Designing a minibinder against DivK

The target was the polar-differentiation response regulator DivK from Herbaspirillum: MDSLPARSGGAGKEDENVASKGKDKTVLVVEDHEDSRELLCEILEHSGLSVIAAANGIEAIERMQSQVPSVVLTDMSMPRMDGIELARYIKSHDRYGHIPVALISANLPAASAHFPEISAFLLKPCSVDHLLSTVAQLLR

The starting binder, a 63-residue miniprotein, was: MAKLSKKEKKAIRKEEFQAFFKAFKKFKKKALKDSKGKESPEDRELIFKMLKALLEFWMSIQQ

Predicted starting complex, target first:
């Protein structure tokens, strides 16, 4: 029901539902709070993106093994593996090091801090339109 | 007179978020059932605005 709209087509409903059409951009959402994770996924899907989700950094790594995302959108504060630790894992990995990572945080890092693993910072609270434009930029 | 702590205020807002999200999910389910699964442009726009408001509310709770 909440998935991306089907193509035109009056006939089948699940026609060609073979795991995406292969050209859709996929966002990995990493957020430990279940309801906000669901909201973020629905928002991204409504904007035309394919989405996979994880509740923490370790689950995010497991998801990436099954389906390599085009961008990672992660919360900063998560148990066990925070968003910066996840970004460092991704950037140091031979298969994933090219994937941009957007970090959502209550605090921006100091101006002198350098986190080359982070492609974009989103300061909470941010507008959803700003979040979506940031994701779209990283997908280019 | 002591007021609610920042932590207690945050917990109350989280409960308000949960109630709002639950009501939204009921609304969306009814709207889809009433349309027989065919999302109208108006319903799609309204649902998207509500999703944005809910997420922005959630993010504001972190303050």
């Amino acid at each position: 029901m909440d998935s991306l709209p089907a193509r035109s087509g009056g006939a089948g409903k699940e026609d060609e539902n073979v795991a995406s059409k292969g050209k859709d951009k996929t966002v990995l959402v990493v957020e430990d709070h279940e309801d906000s994770r669901e909201l973020l996924c629905e928002i991204l899907e409504h904007s035309g993106l394919s989405v996979i989700a994880a509740a923490n950094g370790i689950e995010a790594i497991e998801r990436m093994q099954s389906q390599v995302p085009s961008v990672v959108l992660t919360d900063m504060s998560m148990p066990r593996m925070d968003g910066i630790e996840l970004a460092r894992y991704i950037k140091s990995h031979d298969r994933y090091g090219h994937i941009p990572v957007a970090l959502i945080s209550a605090n921006l890092p100091a101006a002198s801090a350098h986190f080359p693993e982070i492609s974009a910072f989103l300061l909470k609270p941010c507008s959803v339109d700003h979040l979506l434009s940031t994701v779209a930029q990283l997908l280019r | 007179m002591a007021k609610l702590s920042k932590k207690e205020k945050k917990a109350i807002r989280k409960e308000e978020f949960q109630a709002f999200f639950k009501a939204f999910k009921k609304f969306k389910k009814k709207a889809l059932k009433d349309s027989k699964g065919k999302e109208s442009p108006e319903d799609r726009e309204l649902i998207f605005k509500m999703l944005k408001a809910l997420l922005e509310f959630w993010m504001s709770i972190q303050q």

The site had two neighbouring parts on the target: a helix running through Asp35, Leu39, Glu42, Ile43 and His46, and a stretch from Lys124 to Asp129. The binder met them with two helices of its own. Each variant was made from the parent sequence, meaning the best design up to that point. All structures and outcomes here came from computation, and none was measured in an experiment.

The first variant put glutamate in place of Arg44 and proline in place of Leu54, both in the binder's second helix. With these edits present, the predicted hold on the target loosened greatly. Arg44 had hydrogen-bonded to the backbone of target His46, and Leu54 had rested on target Leu39; now the binder could not be placed reliably. Proline may have disrupted the helix, though the edits were not separated.

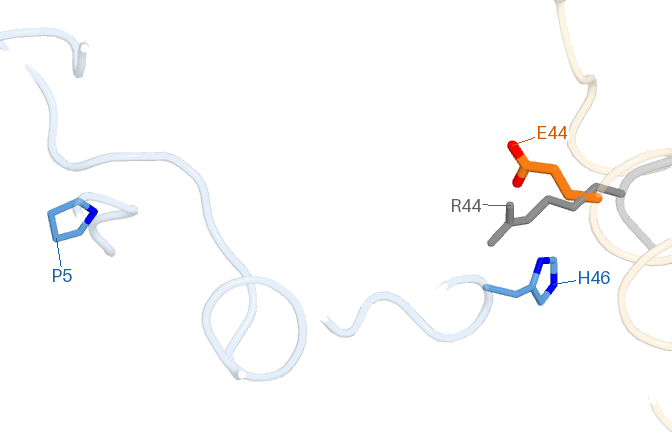
Glutamate in place of Arg44 is shown with target Pro5 and His46, with the old side chain gray, the new one orange and target residues blue. Each close-up shows one of several predicted models, with close polar atoms joined by dashes; some don't hold up in repeat predictions, and the text doesn't count them.

Next came lysine in place of Trp58, further along that helix. What this did to predicted binding was strengthen it, and the edit entered the parent sequence. Tryptophan had lain against target His33 and Ser36, whereas lysine only grazed target Asp35 and Ser36. A flexible, positive side chain may have suited this polar, acidic patch better than a large ring.

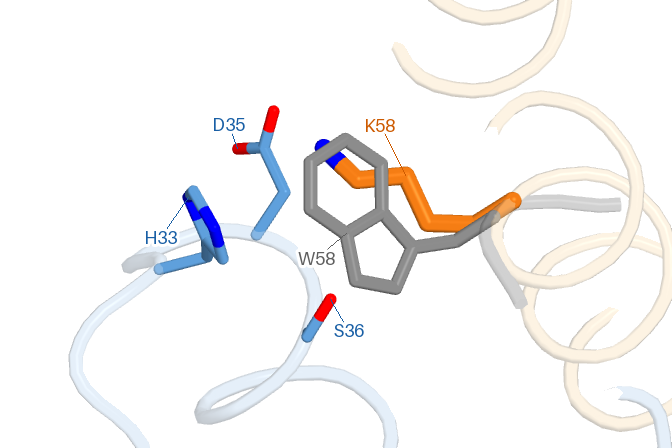
Lysine in place of Trp58 is shown with target His33, Asp35 and Ser36.

The variant with phenylalanine in place of Lys52 was dropped, predicted to bind far worse. The ring still touched target Val128, but the salt bridge to target Asp129 was gone, as was the hydrogen bond from binder Glu56 to the Val128 backbone. Nonpolar contact apparently could not replace those polar links.

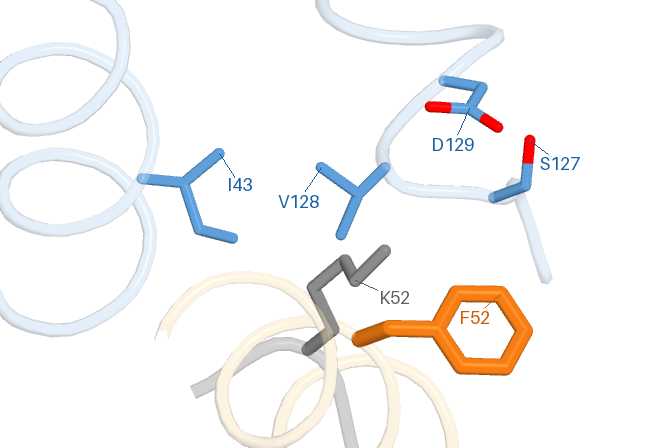
Phenylalanine in place of Lys52 appears with target Ile43, Ser127, Val128 and Asp129.

With asparagine in place of Phe21 and lysine in place of Leu51, the modelled hold loosened. Phe21, in the first helix, had covered target Asp35, Glu38 and Leu39, while asparagine hardly reached Asp35. Lys51 kept contact with target Glu42 and Ile43 and added a salt bridge to Glu42, which perhaps failed to repay the lost aromatic packing.

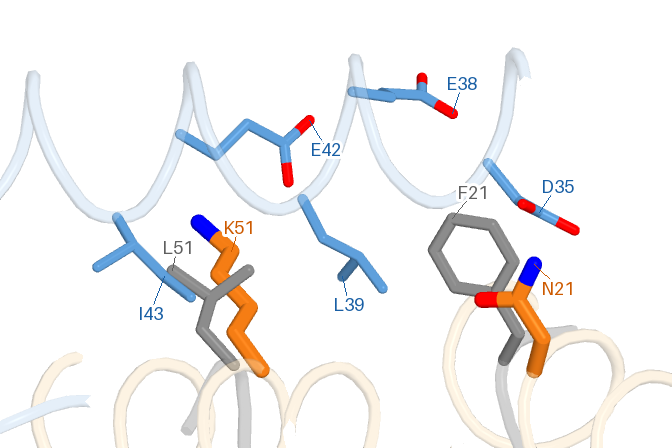
Asparagine in place of Phe21 and lysine in place of Leu51 appear with target Asp35, Leu39, Glu42 and Ile43.

What leucine in place of Phe17 and valine in place of Arg44 did to computed binding was weaken it sharply. Leucine lost the ring's contacts with target Asp35 and Leu39. Valine only brushed target His46, to which arginine had hydrogen-bonded. Either loss could have mattered.

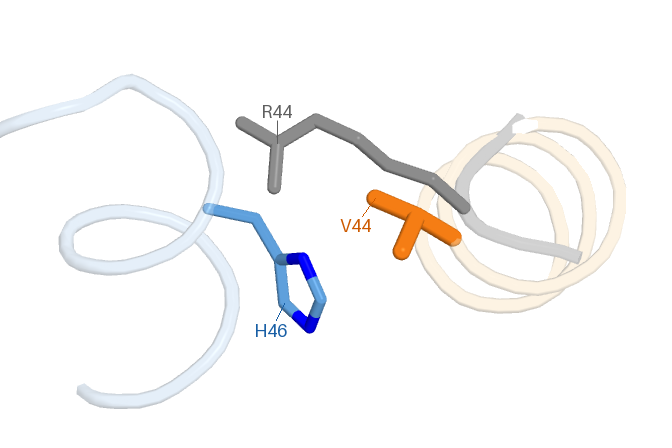
Valine in place of Arg44 is drawn with target His46.

The variant with glycine in place of Phe17 and phenylalanine in place of Arg44 was discarded, with far weaker binding predicted. Phe44 still lay against target His46 and kept a backbone hydrogen bond to it, but glycine had no side chain to offer target Asp35 and Leu39. That cast suspicion on the loss of Phe17.

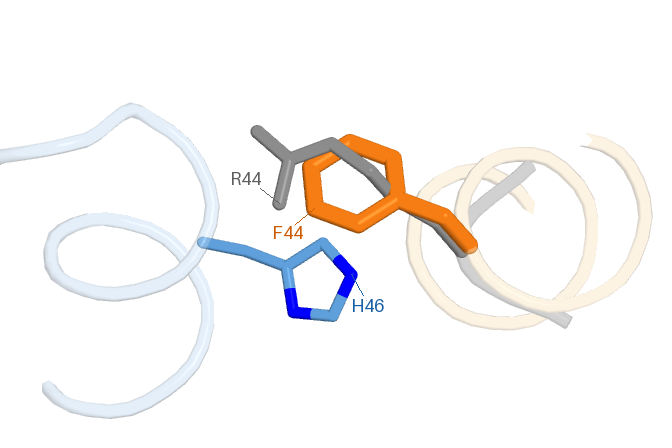
Phenylalanine in place of Arg44 is drawn with target His46, the old binder overlaid on the new pose.

With methionine in place of Leu55, the predicted hold stayed about the same. Leucine had sat among target Leu39, Leu40, Ile43 and Val128, and methionine reached all but Leu40. This hydrophobic patch seemed to accept another nonpolar side chain of similar size. As with every tie, the parent sequence stood.

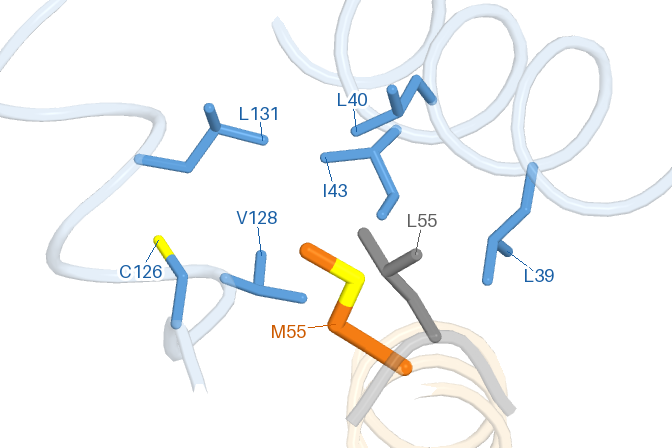
Methionine in place of Leu55 is shown with target Leu39, Leu40, Ile43 and Val128.

What phenylalanine in place of Glu56 and leucine in place of Met59 did to predicted binding was weaken it greatly. Glu56 had touched target Ser127 and hydrogen-bonded to the backbone of target Val128; phenylalanine made no lasting contact. Met59 had spanned target Lys124, Pro125 and Cys126, while the shorter, branched leucine reached only Pro125. Both edits thinned the contact with this stretch, so neither could be singled out.

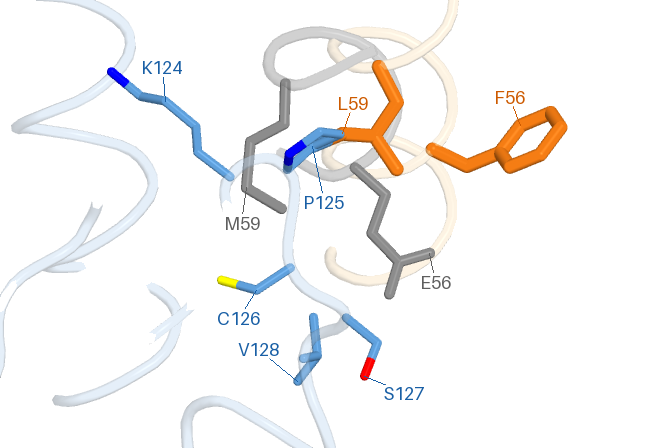
Phenylalanine in place of Glu56 and leucine in place of Met59 appear with target Lys124 through Val128.

The variant with leucine in place of Lys52 and arginine in place of Leu55 was set aside, expected to bind far worse. The salt bridge to target Asp129 vanished again. Arg55 hydrogen-bonded to the backbone of target Cys126 but left target Leu39 and Leu40, and the binder shifted, its Glu56 losing contact. A charge in the hydrophobic patch plausibly added to the damage.

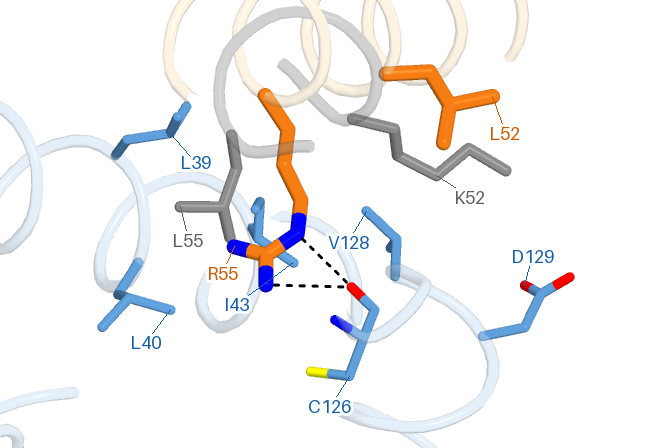
Leucine in place of Lys52 and arginine in place of Leu55 appear with target Leu39, Ile43, Cys126, Val128 and Asp129.

Given glutamate in place of Gln62, at the end of the second helix, the computed hold remained much as before. A hydrogen bond to target Lys124 became a salt bridge. At the rim of an interface, water may screen such a charge pair enough to cancel its advantage.

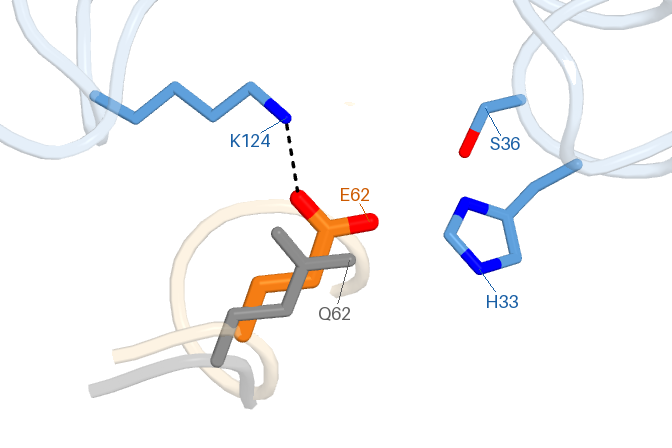
Glutamate in place of Gln62 is drawn with target His33, Ser36 and Lys124.

What tyrosine in place of Phe21 and aspartate in place of Lys52 did to modelled binding was weaken it severely. Tyrosine only skimmed target Glu38 and Leu39. Aspartate hydrogen-bonded to the backbone of target Val128, but put a negative charge where lysine had paired with target Asp129, probably trading attraction for repulsion.

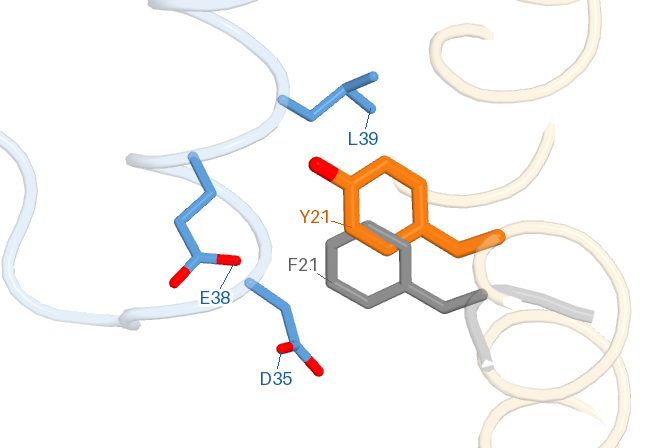
Tyrosine in place of Phe21 is shown with target Asp35, Glu38 and Leu39.

The variant with arginine in place of Leu54 was dropped, predicted to bind far worse. Arginine still touched target Leu39, but binder Lys25 lost its salt bridge to target Glu38, and binder Met59 lost contact with target Lys124. A long, charged side chain beside that hydrophobic residue may have unsettled the wider fit.

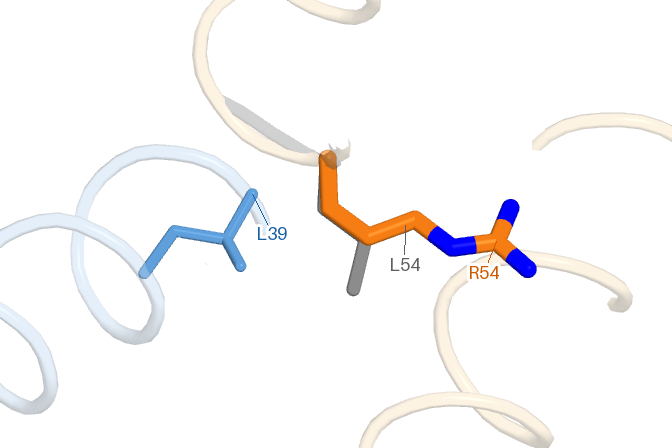
Arginine in place of Leu54 appears with target Leu39.

With isoleucine in place of Phe17, the expected hold loosened greatly. Like leucine and glycine before it, isoleucine failed to maintain contact with target Asp35 and Leu39. This edit stood alone, suggesting that the position needed the ring's reach and shape as well as its hydrophobicity.

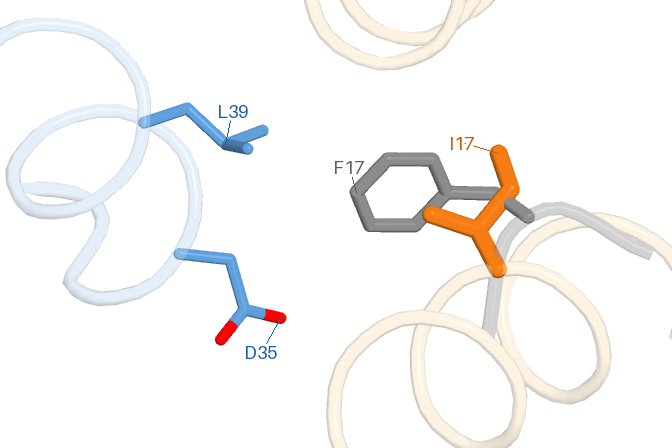
Isoleucine in place of Phe17 is drawn with target Asp35 and Leu39.

What tyrosine in place of Phe21 and lysine in place of Arg44 did to predicted binding was leave it about as it was. Tyrosine lay against target Asp35 and Leu39 and hydrogen-bonded to target Glu38, while Lys44 scarcely met target His46. Since tyrosine was tolerated here, aspartate at binder position 52 looked the likelier cause of the earlier setback.

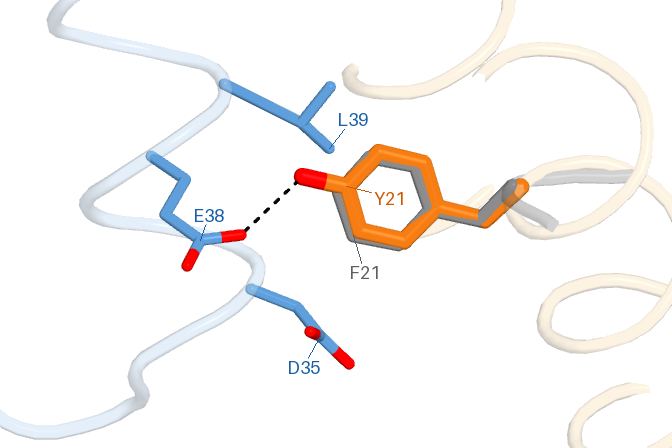
Tyrosine in place of Phe21 appears with target Asp35, Glu38 and Leu39.

The variant with only phenylalanine in place of Arg44 brought no real gain or loss in computed binding. The ring leaned on target His46 without arginine's hydrogen bonds, which therefore seemed dispensable. This also pointed to glycine at binder position 17 as the harmful half of that earlier pair.

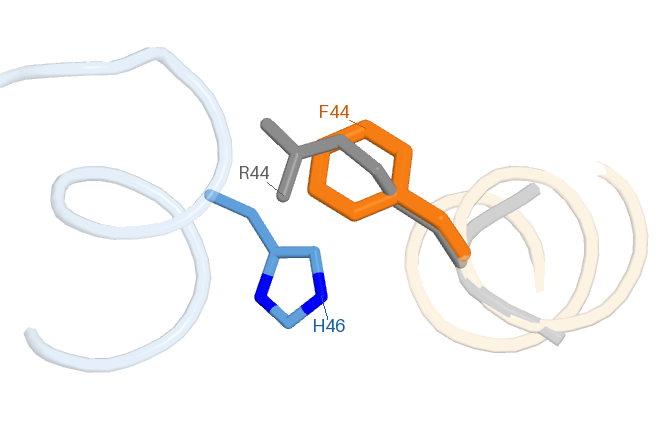
Phenylalanine in place of Arg44 is shown with target His46.

With tyrosine in place of Phe24 and alanine in place of Leu51, the predicted hold tightened, and both edits joined the parent sequence. Phe24 had only grazed target Glu42, whereas tyrosine settled on target Leu39. Alanine kept leucine's contacts with target Glu42 and Ile43. Elsewhere, binder Ile47 reached target Glu42 and binder Lys58 hydrogen-bonded to target Ser36. The smaller residue may have let the helices sit closer, though neither edit was tested alone.

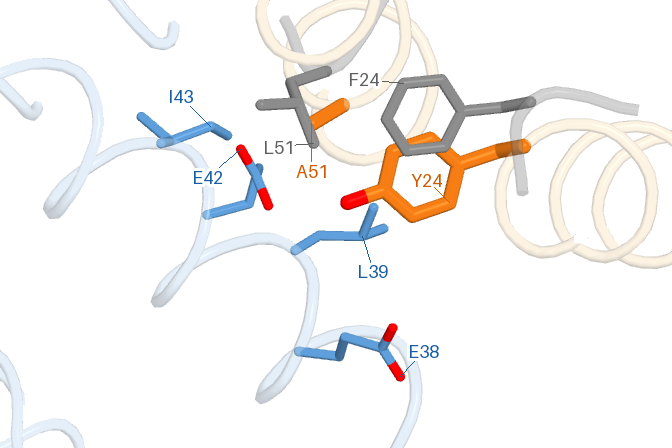
Tyrosine in place of Phe24 and alanine in place of Leu51 appear with target Glu38, Leu39, Glu42 and Ile43.

What arginine in place of Lys25 and methionine in place of Glu45 did to modelled binding was leave it essentially unchanged. Arginine preserved the positive charge and the salt bridge to target Glu38. Methionine exchanged a hydrogen bond to target His46 for packing against it, seemingly an even trade.

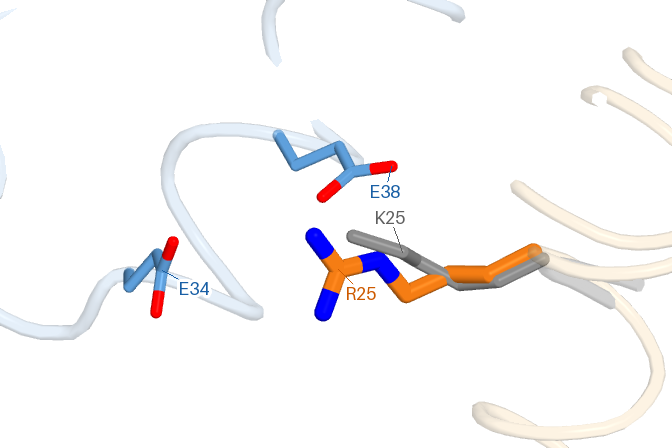
Arginine in place of Lys25 is drawn with target Glu34 and Glu38.

The variant with asparagine in place of Lys38, in a binder loop, was predicted to bind about equally well. Neither side chain kept in touch with the target, which probably explained the tie.

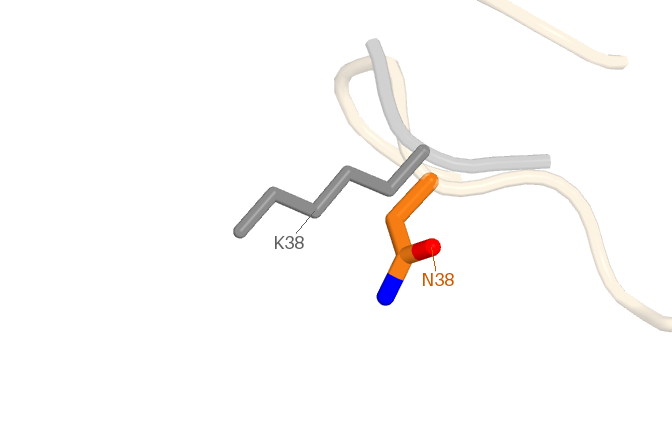
Asparagine in place of binder Lys38 is shown, with no target residue near enough to draw.

With leucine in place of Lys49, the computed hold stayed roughly level. Although this position lay in the binder's second helix among interface residues, neither lysine nor leucine made a lasting contact with the target.

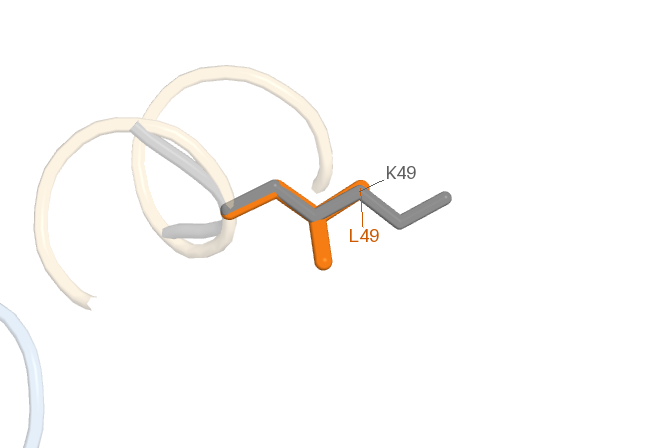
Leucine in place of Lys49 is shown, with no target residue near enough to draw.

The best design therefore carried tyrosine in place of Phe24, alanine in place of Leu51 and lysine in place of Trp58. It was predicted to bind far better than the start, with a confidently modelled interface. Its sequence was: MAKLSKKEKKAIRKEEFQAFFKAYKKFKKKALKDSKGKESPEDRELIFKMAKALLEFKMSIQQ

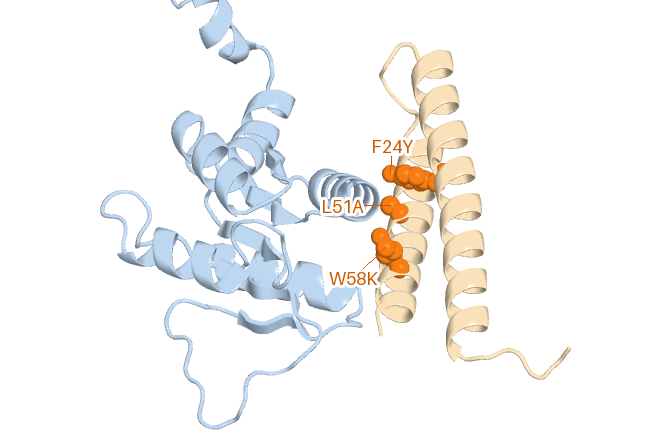
The whole final complex is shown with the target pale blue, the binder pale orange and the side chains that differ from the start as orange spheres.

Taken together, the predictions favored a nonpolar centre over target Leu39, Leu40, Ile43 and Val128. On the binder, that meant phenylalanine at 17, an aromatic ring at 21, leucine at 54 and leucine or methionine at 55, helped by tyrosine at 24 together with a small alanine at 51. Around that centre they favored matched polar partners: binder Lys52 for target Asp129, and binder Lys58 for target Ser36 and Asp35, with which it formed a salt bridge in the final model. Binder Glu56 and Met59, tested only as a pair, were best left against the target stretch from Lys124 to Val128.

Binder positions 25, 38, 44, 45, 49 and 62 each tolerated some change without benefit. What the predictions disfavored was removing the ring at 17, giving up the positive charge at 52, or putting arginine at 54. On the less direct evidence of paired edits, they also argued against proline at 54, arginine at 55, and a small polar residue at 21 combined with lysine at 51.